An arginine on one of the target's strands stands out in this site, offering a long side chain to lean against and a charged tip for hydrogen bonds. The site also includes leucines, valines and several acidic residues. The target is phosphoribosylpyrophosphate synthetase from Hymenobacteraceae, and the binder is an 85-residue minibinder that meets it mainly through helices 3, 4 and 5.

Target sequence: MELEEFNDLEEALAFLQSQGYTHTFHCDQNGWKCKETGQVYAPDQVALERCHRFQRWRRAHKVAVLYQVSVQDGTKGVIIDCCSTYGNALAGEYLLQMKLRQIKSEASGPLRP

Starting binder: GPERFFASLESREFRRAARRFVAALSPAQRRFFERALRENEDPEDKPFLIVIIANHIALRSPSEAVSRAFSELQREYAALRRRYQ

Predicted structure:
């Protein structure tokens, strides 16, 4: 199931949560901070698996980019970037330092022996 | 420049969309895009890298031209992913 197949951000988040992506990471002065635990990860400790921009407004300007991410300690979650507020330069720098570990869709079935 | 990076992309449609996206950028946005490519030359994930950078720029741009070019880029990226599944 690819992120672009969802109607909006909320549906994508619900799906990801059902797949174990239950944590949220925010831009912090020292890296990506996990909301649920308070732990701060250096950007290169966080792997980008998927990325998609969602728009559910026509004349409203409520766009967001959803990043599906994971860390080696087993934590999985999302980064939701929905505004160009504080840390604009930091968020860009962090994104460029993250690992790229793209996950392909499993549309054809659950296993490939 | 970005043309050497784009020339290595396999998809003609995605490459065209990437070129159009860069063409829509302001000088400052273009400098950021070019720096990001220089700092992240991982050939295995080139389309994904482009989309990550483009998402960041488009989210922060008031330009409708950038938004339209990004929408096309995202559509071509989705098509590209489906061809390689």
């Amino acid at each position: 199931m690819e992120l672009e197949e969802f109607n909006d951000l909320e549906e994508a988040l619900a799906f990801l949560q059902s797949q174990g992506y239950t944590h949220t990471f925010h831009c912090d002065q020292n890296g990506w901070k996990c909301k649920e635990t308070g732990q701060v990860y250096a950007p290169d400790q966080v792997a980008l698996e998927r990325c998609h921009r969602f728009q559910r407004w026509r004349r409203a300007h409520k766009v967001a980019v959803l990043y599906q991410v994971s860390v080696q300690d087993g934590t999985k979650g999302v980064i939701i970037d929905c505004c160009s507020t504080y840390g604009n330069a930091l968020a860009g720098e962090y994104l460029l330092q993250m690992k790229l570990r793209q996950i392909k869709s499993e549309a054809s079935g659950p296993l490939r022996p | 420049g970005p043309e050497r990076f784009f020339a290595s992309l396999e998809s003609r449609e995605f490459r065209r969309a990437a070129r159009r996206f860069v063409a829509a950028l302001s000088p400052a946005q273009r400098r950021f895009f070019e720096r990001a490519l220089r700092e992240n030359e991982d050939p295995e994930d080139k389309p994904f890298l482009i989309v990550i950078i483009a998402n960041h720029i488009a989210l922060r741009s008031p330009s409708e031209a950038v938004s339209r070019a990004f929408s096309e880029l995202q559509r071509e990226y989705a098509a590209l992913r489906r061809r390689y599944q």

All structures and binding effects here are computed, not measured. Each variant makes substitutions in the incumbent, the best binder so far.

## Variant 1

E39->I/F48->L/Q74->M: keep or toss, binding-wise? Toss; predicted binding worsens greatly.

The binder's F48, on helix 4, lies against target L48, E49, R50, C51 and L100. Its Q74 hydrogen-bonds to target H52 and the R53 backbone, while its E39 sits near the like-charged target E93. The variant cannot be placed reliably. Losing the broad aromatic ring is a plausible cause, but the substitutions cannot be separated.

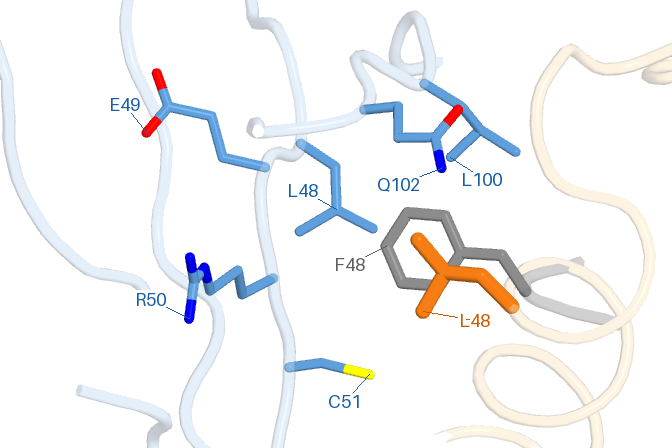
F48->L, with the old side chain in gray, the new one in orange, and target residues including L48, R50 and L100 in blue. In every panel, a dashed line is a polar contact in that particular model; a bond that most other predictions lack is treated as absent in the text.

## Variant 2

Is the R35->K/S71->E/Q74->R variant a weaker or stronger partner for the target? Much weaker, the prediction suggests.

The binder's R35 forms a salt bridge with target E93, and its S71 has no steady partner. No dependable binding geometry emerges afterward. An arginine at binder position 74 might repel target R53, although either other substitution could contribute.

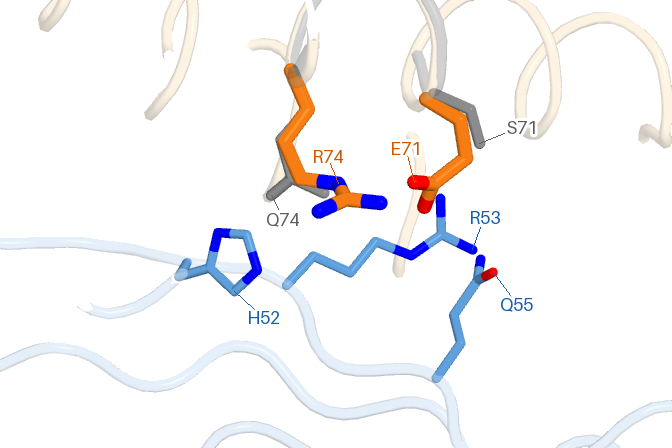
Q74->R and S71->E, laid onto the earlier design's pose beside target H52, R53 and Q55.

## Variant 3

I need a binder at least as good as the incumbent. Does R35->K/E39->D/L59->S clear that bar? No, it is predicted to fall far short.

Both helix 3 substitutions preserve charge. The sharper change is at the binder's L59, which rests against target V63, V65 and D81. A small, polar serine would probably leave those valines poorly covered, though the variant's placement is too uncertain to confirm this.

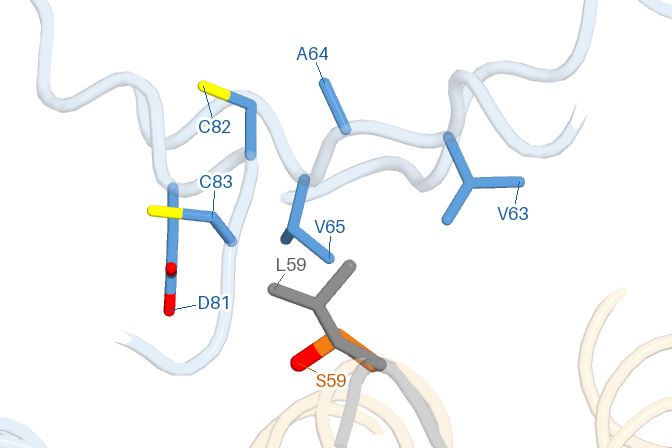
L59->S, superimposed on the earlier design's pose near target V63, V65 and D81.

## Variant 4

Is H56->Q tolerated without loss of affinity? No, much of the predicted affinity is lost.

The binder's H56, on helix 4, sits against target L95. This substitution alone leaves the complex without a well-defined arrangement. Glutamine can still hydrogen-bond, so what it lacks may be the shape of the flat histidine ring.

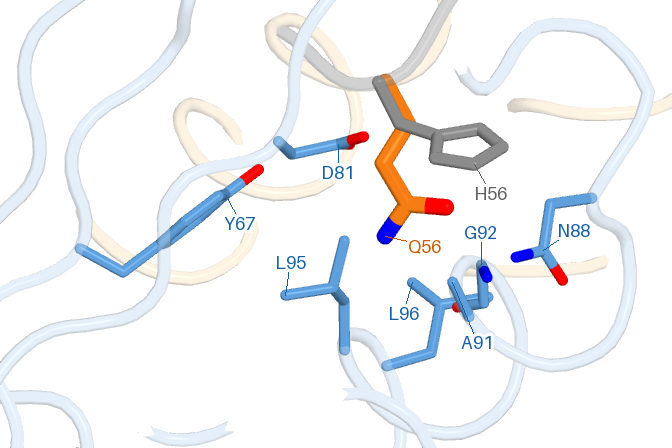
H56->Q among target residues including A91, G92 and L95.

## Variant 5

Which better describes the D45->G variant: a stronger binder than the incumbent, or a weaker one? A far weaker one, as modelled.

The binder's D45 only grazes target L100 and Q102, and the variant has no reliable placement, so contacts do not explain the loss. Glycine's flexibility may loosen helix 4, which carries much of the interface.

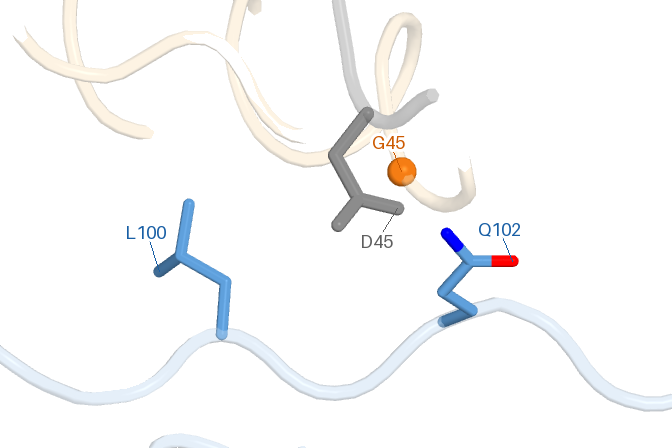
D45->G beside target L100 and Q102.

## Variant 6

If F32->I/R60->P/R81->K were made, would binding to the target suffer? Yes, it is expected to suffer badly.

The binder's F32 touches target L96, while its R60 and R81 form salt bridges with target D81 and E2, respectively. The new contacts are unresolved. Proline cannot make a salt bridge and may distort helix 4, making it the likeliest culprit, though an unproven one.

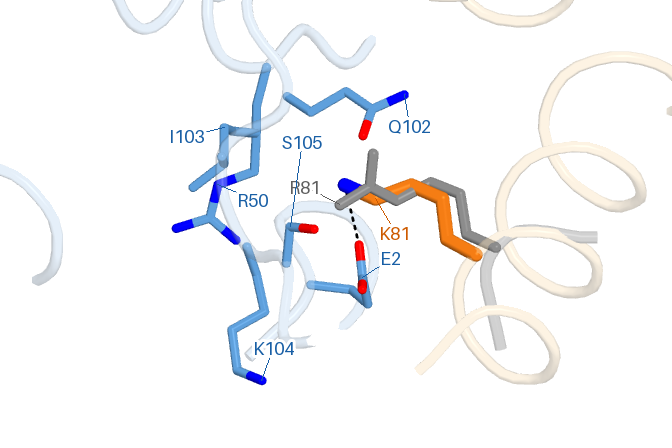
R81->K near target E2, R50 and I103.

## Variant 7

R60->F/R82->K: keep or toss? Toss; computed binding drops sharply.

The binder's R82 only brushes target E4, and lysine retains its charge. Phenylalanine at binder position 60, however, cannot pair with target D81 as arginine does. No convincing complex is found, plausibly because that salt bridge is gone.

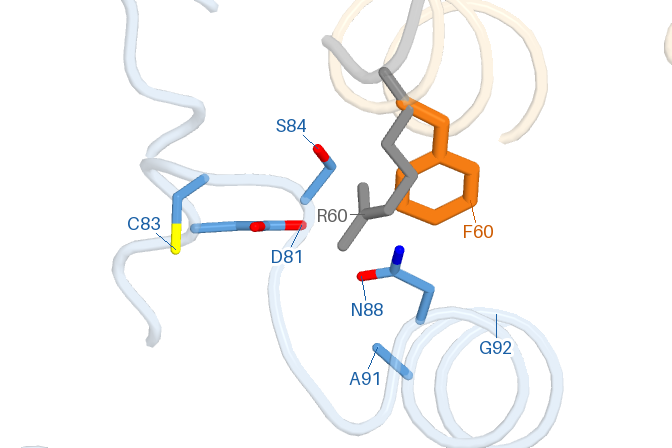
R60->F, laid onto the earlier design's pose near target D81, S84 and N88.

## Variant 8

Is the R60->E variant a weaker or stronger partner? Far weaker, it appears from the model.

The binder's R60 pairs with target D81 and leans on target S84. Glutamate reverses the charge, and the binder's position becomes uncertain. Together with the proline and phenylalanine results, this single substitution suggests that the target's aspartate favors a positive partner.

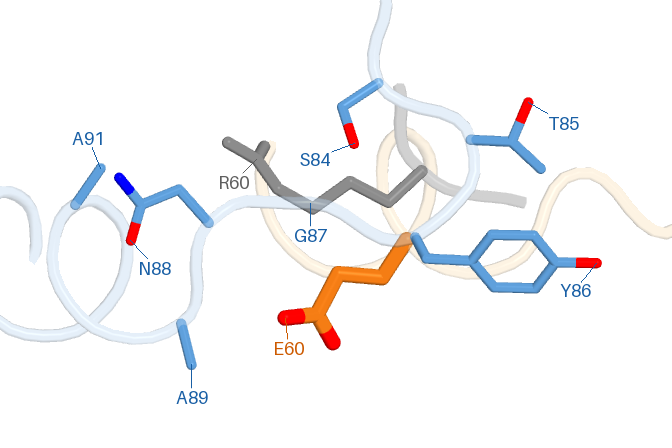
R60->E with target residues including S84, Y86 and N88.

## Variant 9

I need at least the incumbent's binding. Does I52->V clear that bar? Yes, and it is predicted to surpass it by a wide margin.

The binder's I52, on helix 4, contacts target L48. Valine, though one carbon smaller, meets target L48, C51 and L95. On helix 3, the binder's F32 gains contact with target G92, and its R35 with target L96. Isoleucine's shape may have kept the surfaces from settling together. This variant becomes the incumbent.

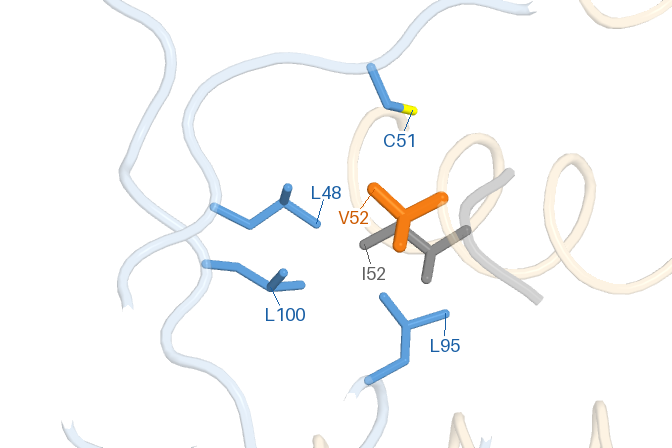
I52->V beside target L48, C51, L95 and L100.

## Variant 10

Is F48->L/A58->K/F70->I tolerated without loss of affinity? No, predicted affinity falls steeply.

The binder's F70 rests on target R53, which its A58 just reaches. Lysine at position 58 could crowd and repel that arginine, while the binder again loses its F48 ring. With no trustworthy structure for the variant, either explanation remains possible.

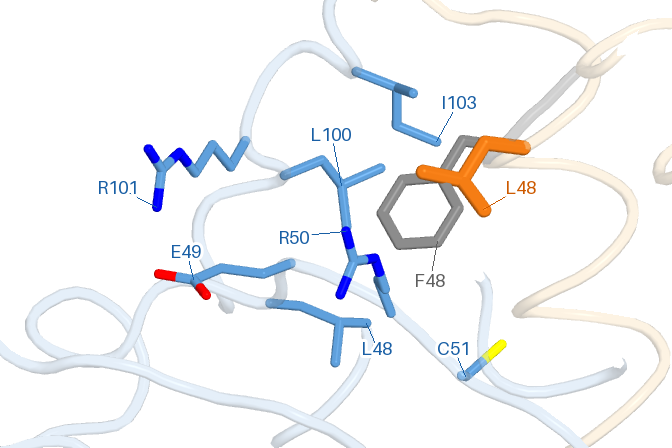
F48->L, superimposed on the earlier design's pose near target L48, R50, C51 and L100.

## Variant 11

Which better describes E39->R/F70->T: a stronger binder than the incumbent, or a weaker one? A much stronger binder, by prediction.

The binder's E39 hardly reaches target L96, whereas arginine lies against it. At binder position 70, threonine preserves the contact with target R53, which the binder's N55 and A58 now also engage. The binder's D45 gains a hydrogen bond to target Q102, while its R35 leaves target L96.

Better coverage of the leucine, or more room around the target's arginine, could account for the gain. Both substitutions are carried forward.

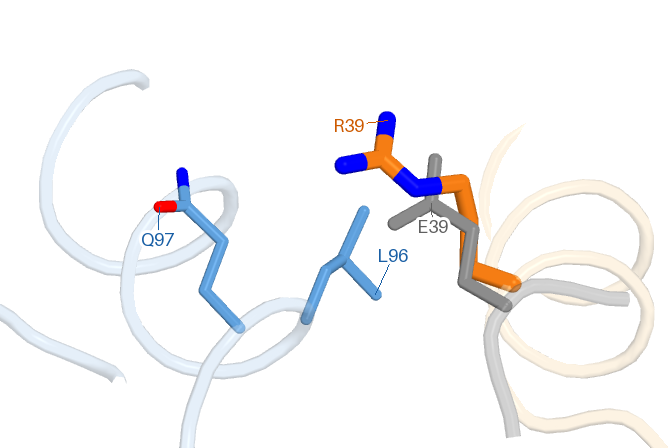
E39->R beside target L96 and Q97.

## Variant 12

If H56->M/S71->Q/R81->H were made, would binding suffer? Yes, modelled binding would suffer.

Methionine at binder position 56 extends the contact with target L95 to G92 and L96, but polar contacts disappear elsewhere. Binder position 71 loses its hydrogen bonds to target R53 and Q55, and position 81 trades a salt bridge with target E2 for a hydrogen bond. The binder's N55 and S67 also lose contacts with target R53, and its D45 loses the bond to target Q102. These losses may outweigh the added nonpolar contact.

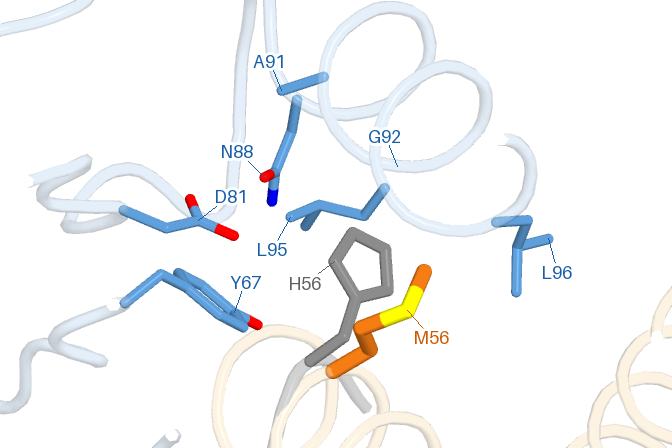
H56->M among target residues including G92, L95 and L96.

## Variant 13

L37->V/E44->P: keep or toss, binding-wise? Either. Predicted binding is essentially unaffected.

Binder position 37 makes no lasting target contact with either side chain. Proline at loop position 44 gains contact with target L100, while the binder's D45 loses its hydrogen bond to target Q102. The two effects may cancel, and the incumbent stays.

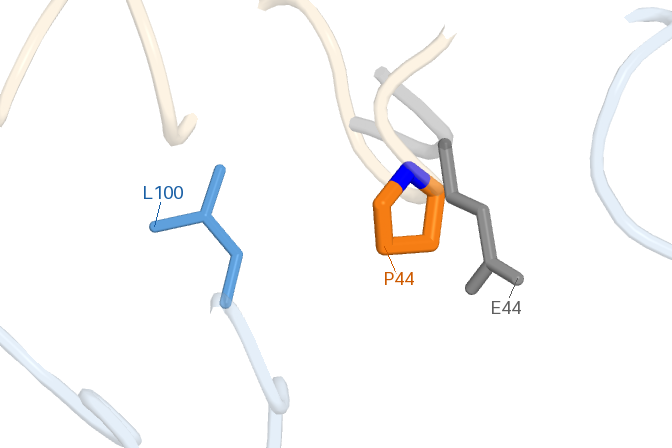
E44->P beside target L100.

## Variant 14

Is the F48->Y/N55->M/L59->F variant a weaker or stronger partner? Much weaker, according to the prediction.

All three side chains grow on the face of helix 4 that meets the target. The binder's F48 already fits against target L48 through C51, its N55 against target C51, R53 and V65, and its L59 against target V63 through V65 and D81 through C83. The variant finds no clear fit, perhaps because this surface has little spare room.

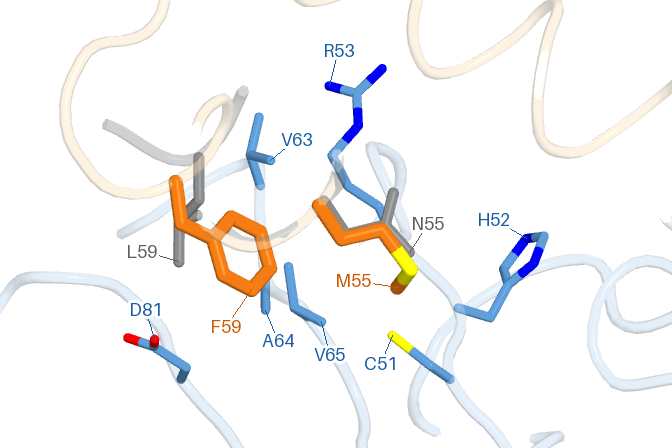
L59->F and N55->M, laid onto the earlier design's pose near target R53, V63, V65 and D81.

## Variant 15

I need a binder no worse than the incumbent. Does F32->Y/R35->H/V52->M qualify? Yes, it roughly matches it in predicted binding.

Methionine at binder position 52 retains valine's contacts with target L48 and C51, so isoleucine's drawback may be shape more than size. The binder's Y32 only skims target G92 and L96, and its H35 gives up the salt bridge to target E93. Hydrogen bonds to target Q102 and N88 also vanish. The contacts do not explain why this costs so little. The incumbent is retained.

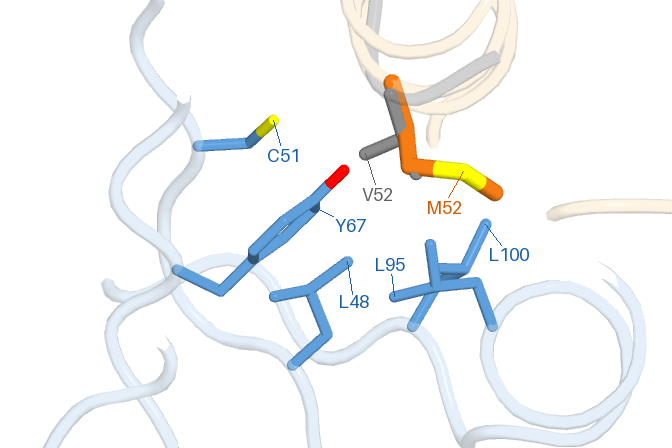
V52->M near target L48, C51 and L95.

## Variant 16

Is D45->L/A78->Y/Y84->R tolerated without loss of affinity? Yes, and predicted affinity even improves.

On helix 5, the binder's A78 touches only target E4. Tyrosine spans target E2, E4 and H52, hydrogen-bonding to the histidine. Leucine at binder position 45 exchanges a hydrogen bond to target Q102 for nonpolar contact with target L100, while position 84 has no steady partner before or after.

The binder's R82 gains a salt bridge to target E4 and its R81 no longer sits close to target R50, although its F48 loses target C51. The tyrosine and leucine are plausible contributors, but neither is tested alone. All three substitutions enter the incumbent.

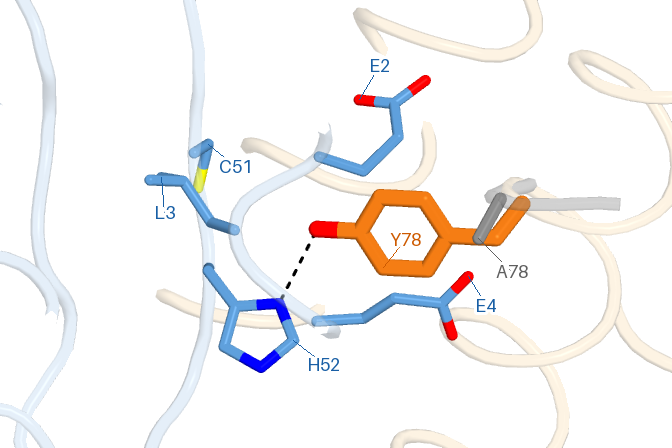
A78->Y beside target E2, E4 and H52.

## Variant 17

Is the Q74->S variant better described as stronger or weaker than the incumbent? Neither; it is predicted to bind about equally.

The binder's Q74 contacts target H52 and R53 and hydrogen-bonds to the latter's backbone. Serine scarcely reaches the histidine, but the binder's S67 regains a backbone hydrogen bond with target R53, which may compensate. Glutamine appears dispensable here, though the incumbent keeps it.

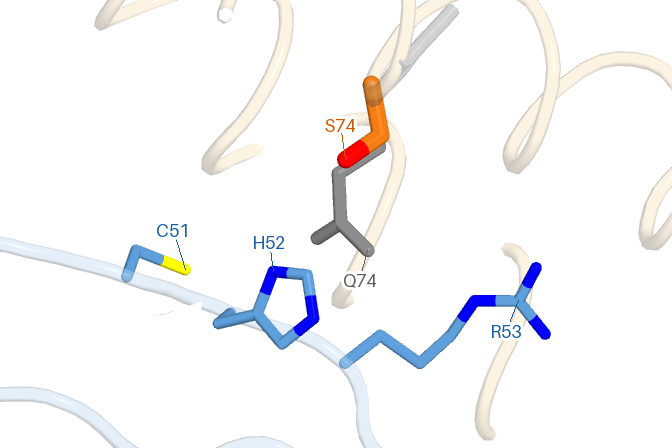
Q74->S near target C51, H52 and R53.

## Variant 18

If R39->I/S67->A were made, would binding suffer? No, it is expected to hold steady.

The binder's R39 hydrogen-bonds to the backbone of target L96 and M98. Isoleucine loses those bonds but still lies against the leucine, and alanine at binder position 67 loses a hydrogen bond to target R53. Covering target L96 may therefore matter more than carrying a positive charge. Neither substitution is carried forward.

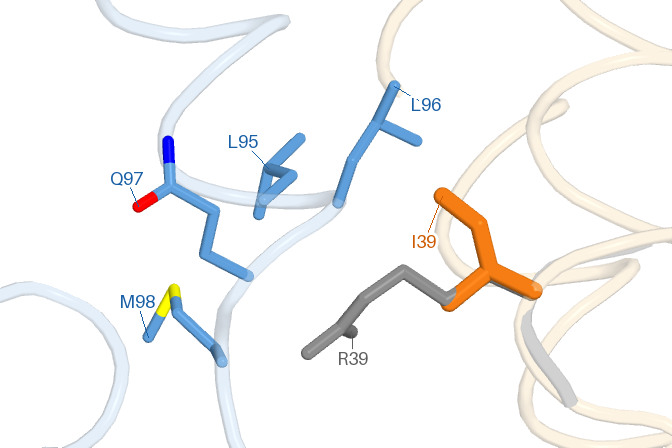
R39->I beside target L96, Q97 and M98.

## What the target wants

The best design overall is variant 16, which carries E39->R/D45->L/I52->V/F70->T/A78->Y/Y84->R relative to the start. Its predicted binding is far better than the starting binder's, and its interface is modelled with confidence.

Final binder: GPERFFASLESREFRRAARRFVAALSPAQRRFFERALRRNEDPELKPFLIVVIANHIALRSPSEAVSRATSELQREYYALRRRRQ

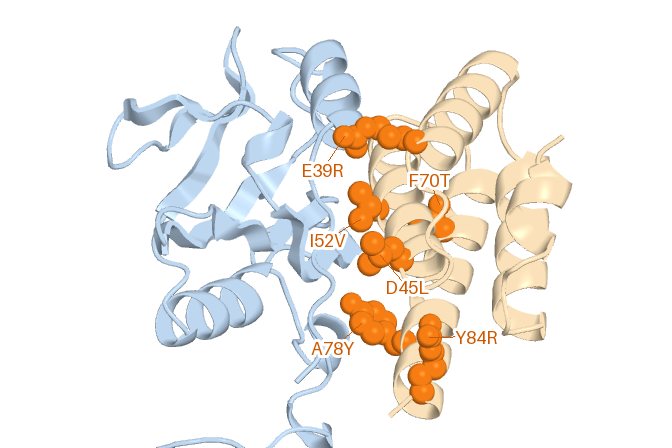
The whole final complex, with the target pale blue, the binder pale orange and the side chains that differ from the start as orange spheres.

The predictions favor a closely fitted helix 4. Single substitutions give the clearest support to the binder's H56 against target L95, its R60 opposite target D81, and valine over isoleucine at its position 52, beside target L48 and C51. Combined substitutions suggest, less firmly, keeping the binder's F48, N55 and L59 against the target's strands.

Around that core, the favored binder covers target L96 with arginine or isoleucine at position 39, and target L100 with leucine at 45. On helix 5, its small, polar T70 and S71 meet target R53, its Y78 reaches target H52, and its R81 and R82 pair with target E2 and E4. Binder positions 32, 35, 67 and 74 appear more forgiving.

The predictions disfavor glycine at binder position 45, glutamine at 56 and loss of the positive charge at 60. More tentatively, they argue against proline within helix 4 and against shrinking or enlarging the binder's side chains at 48 and 59.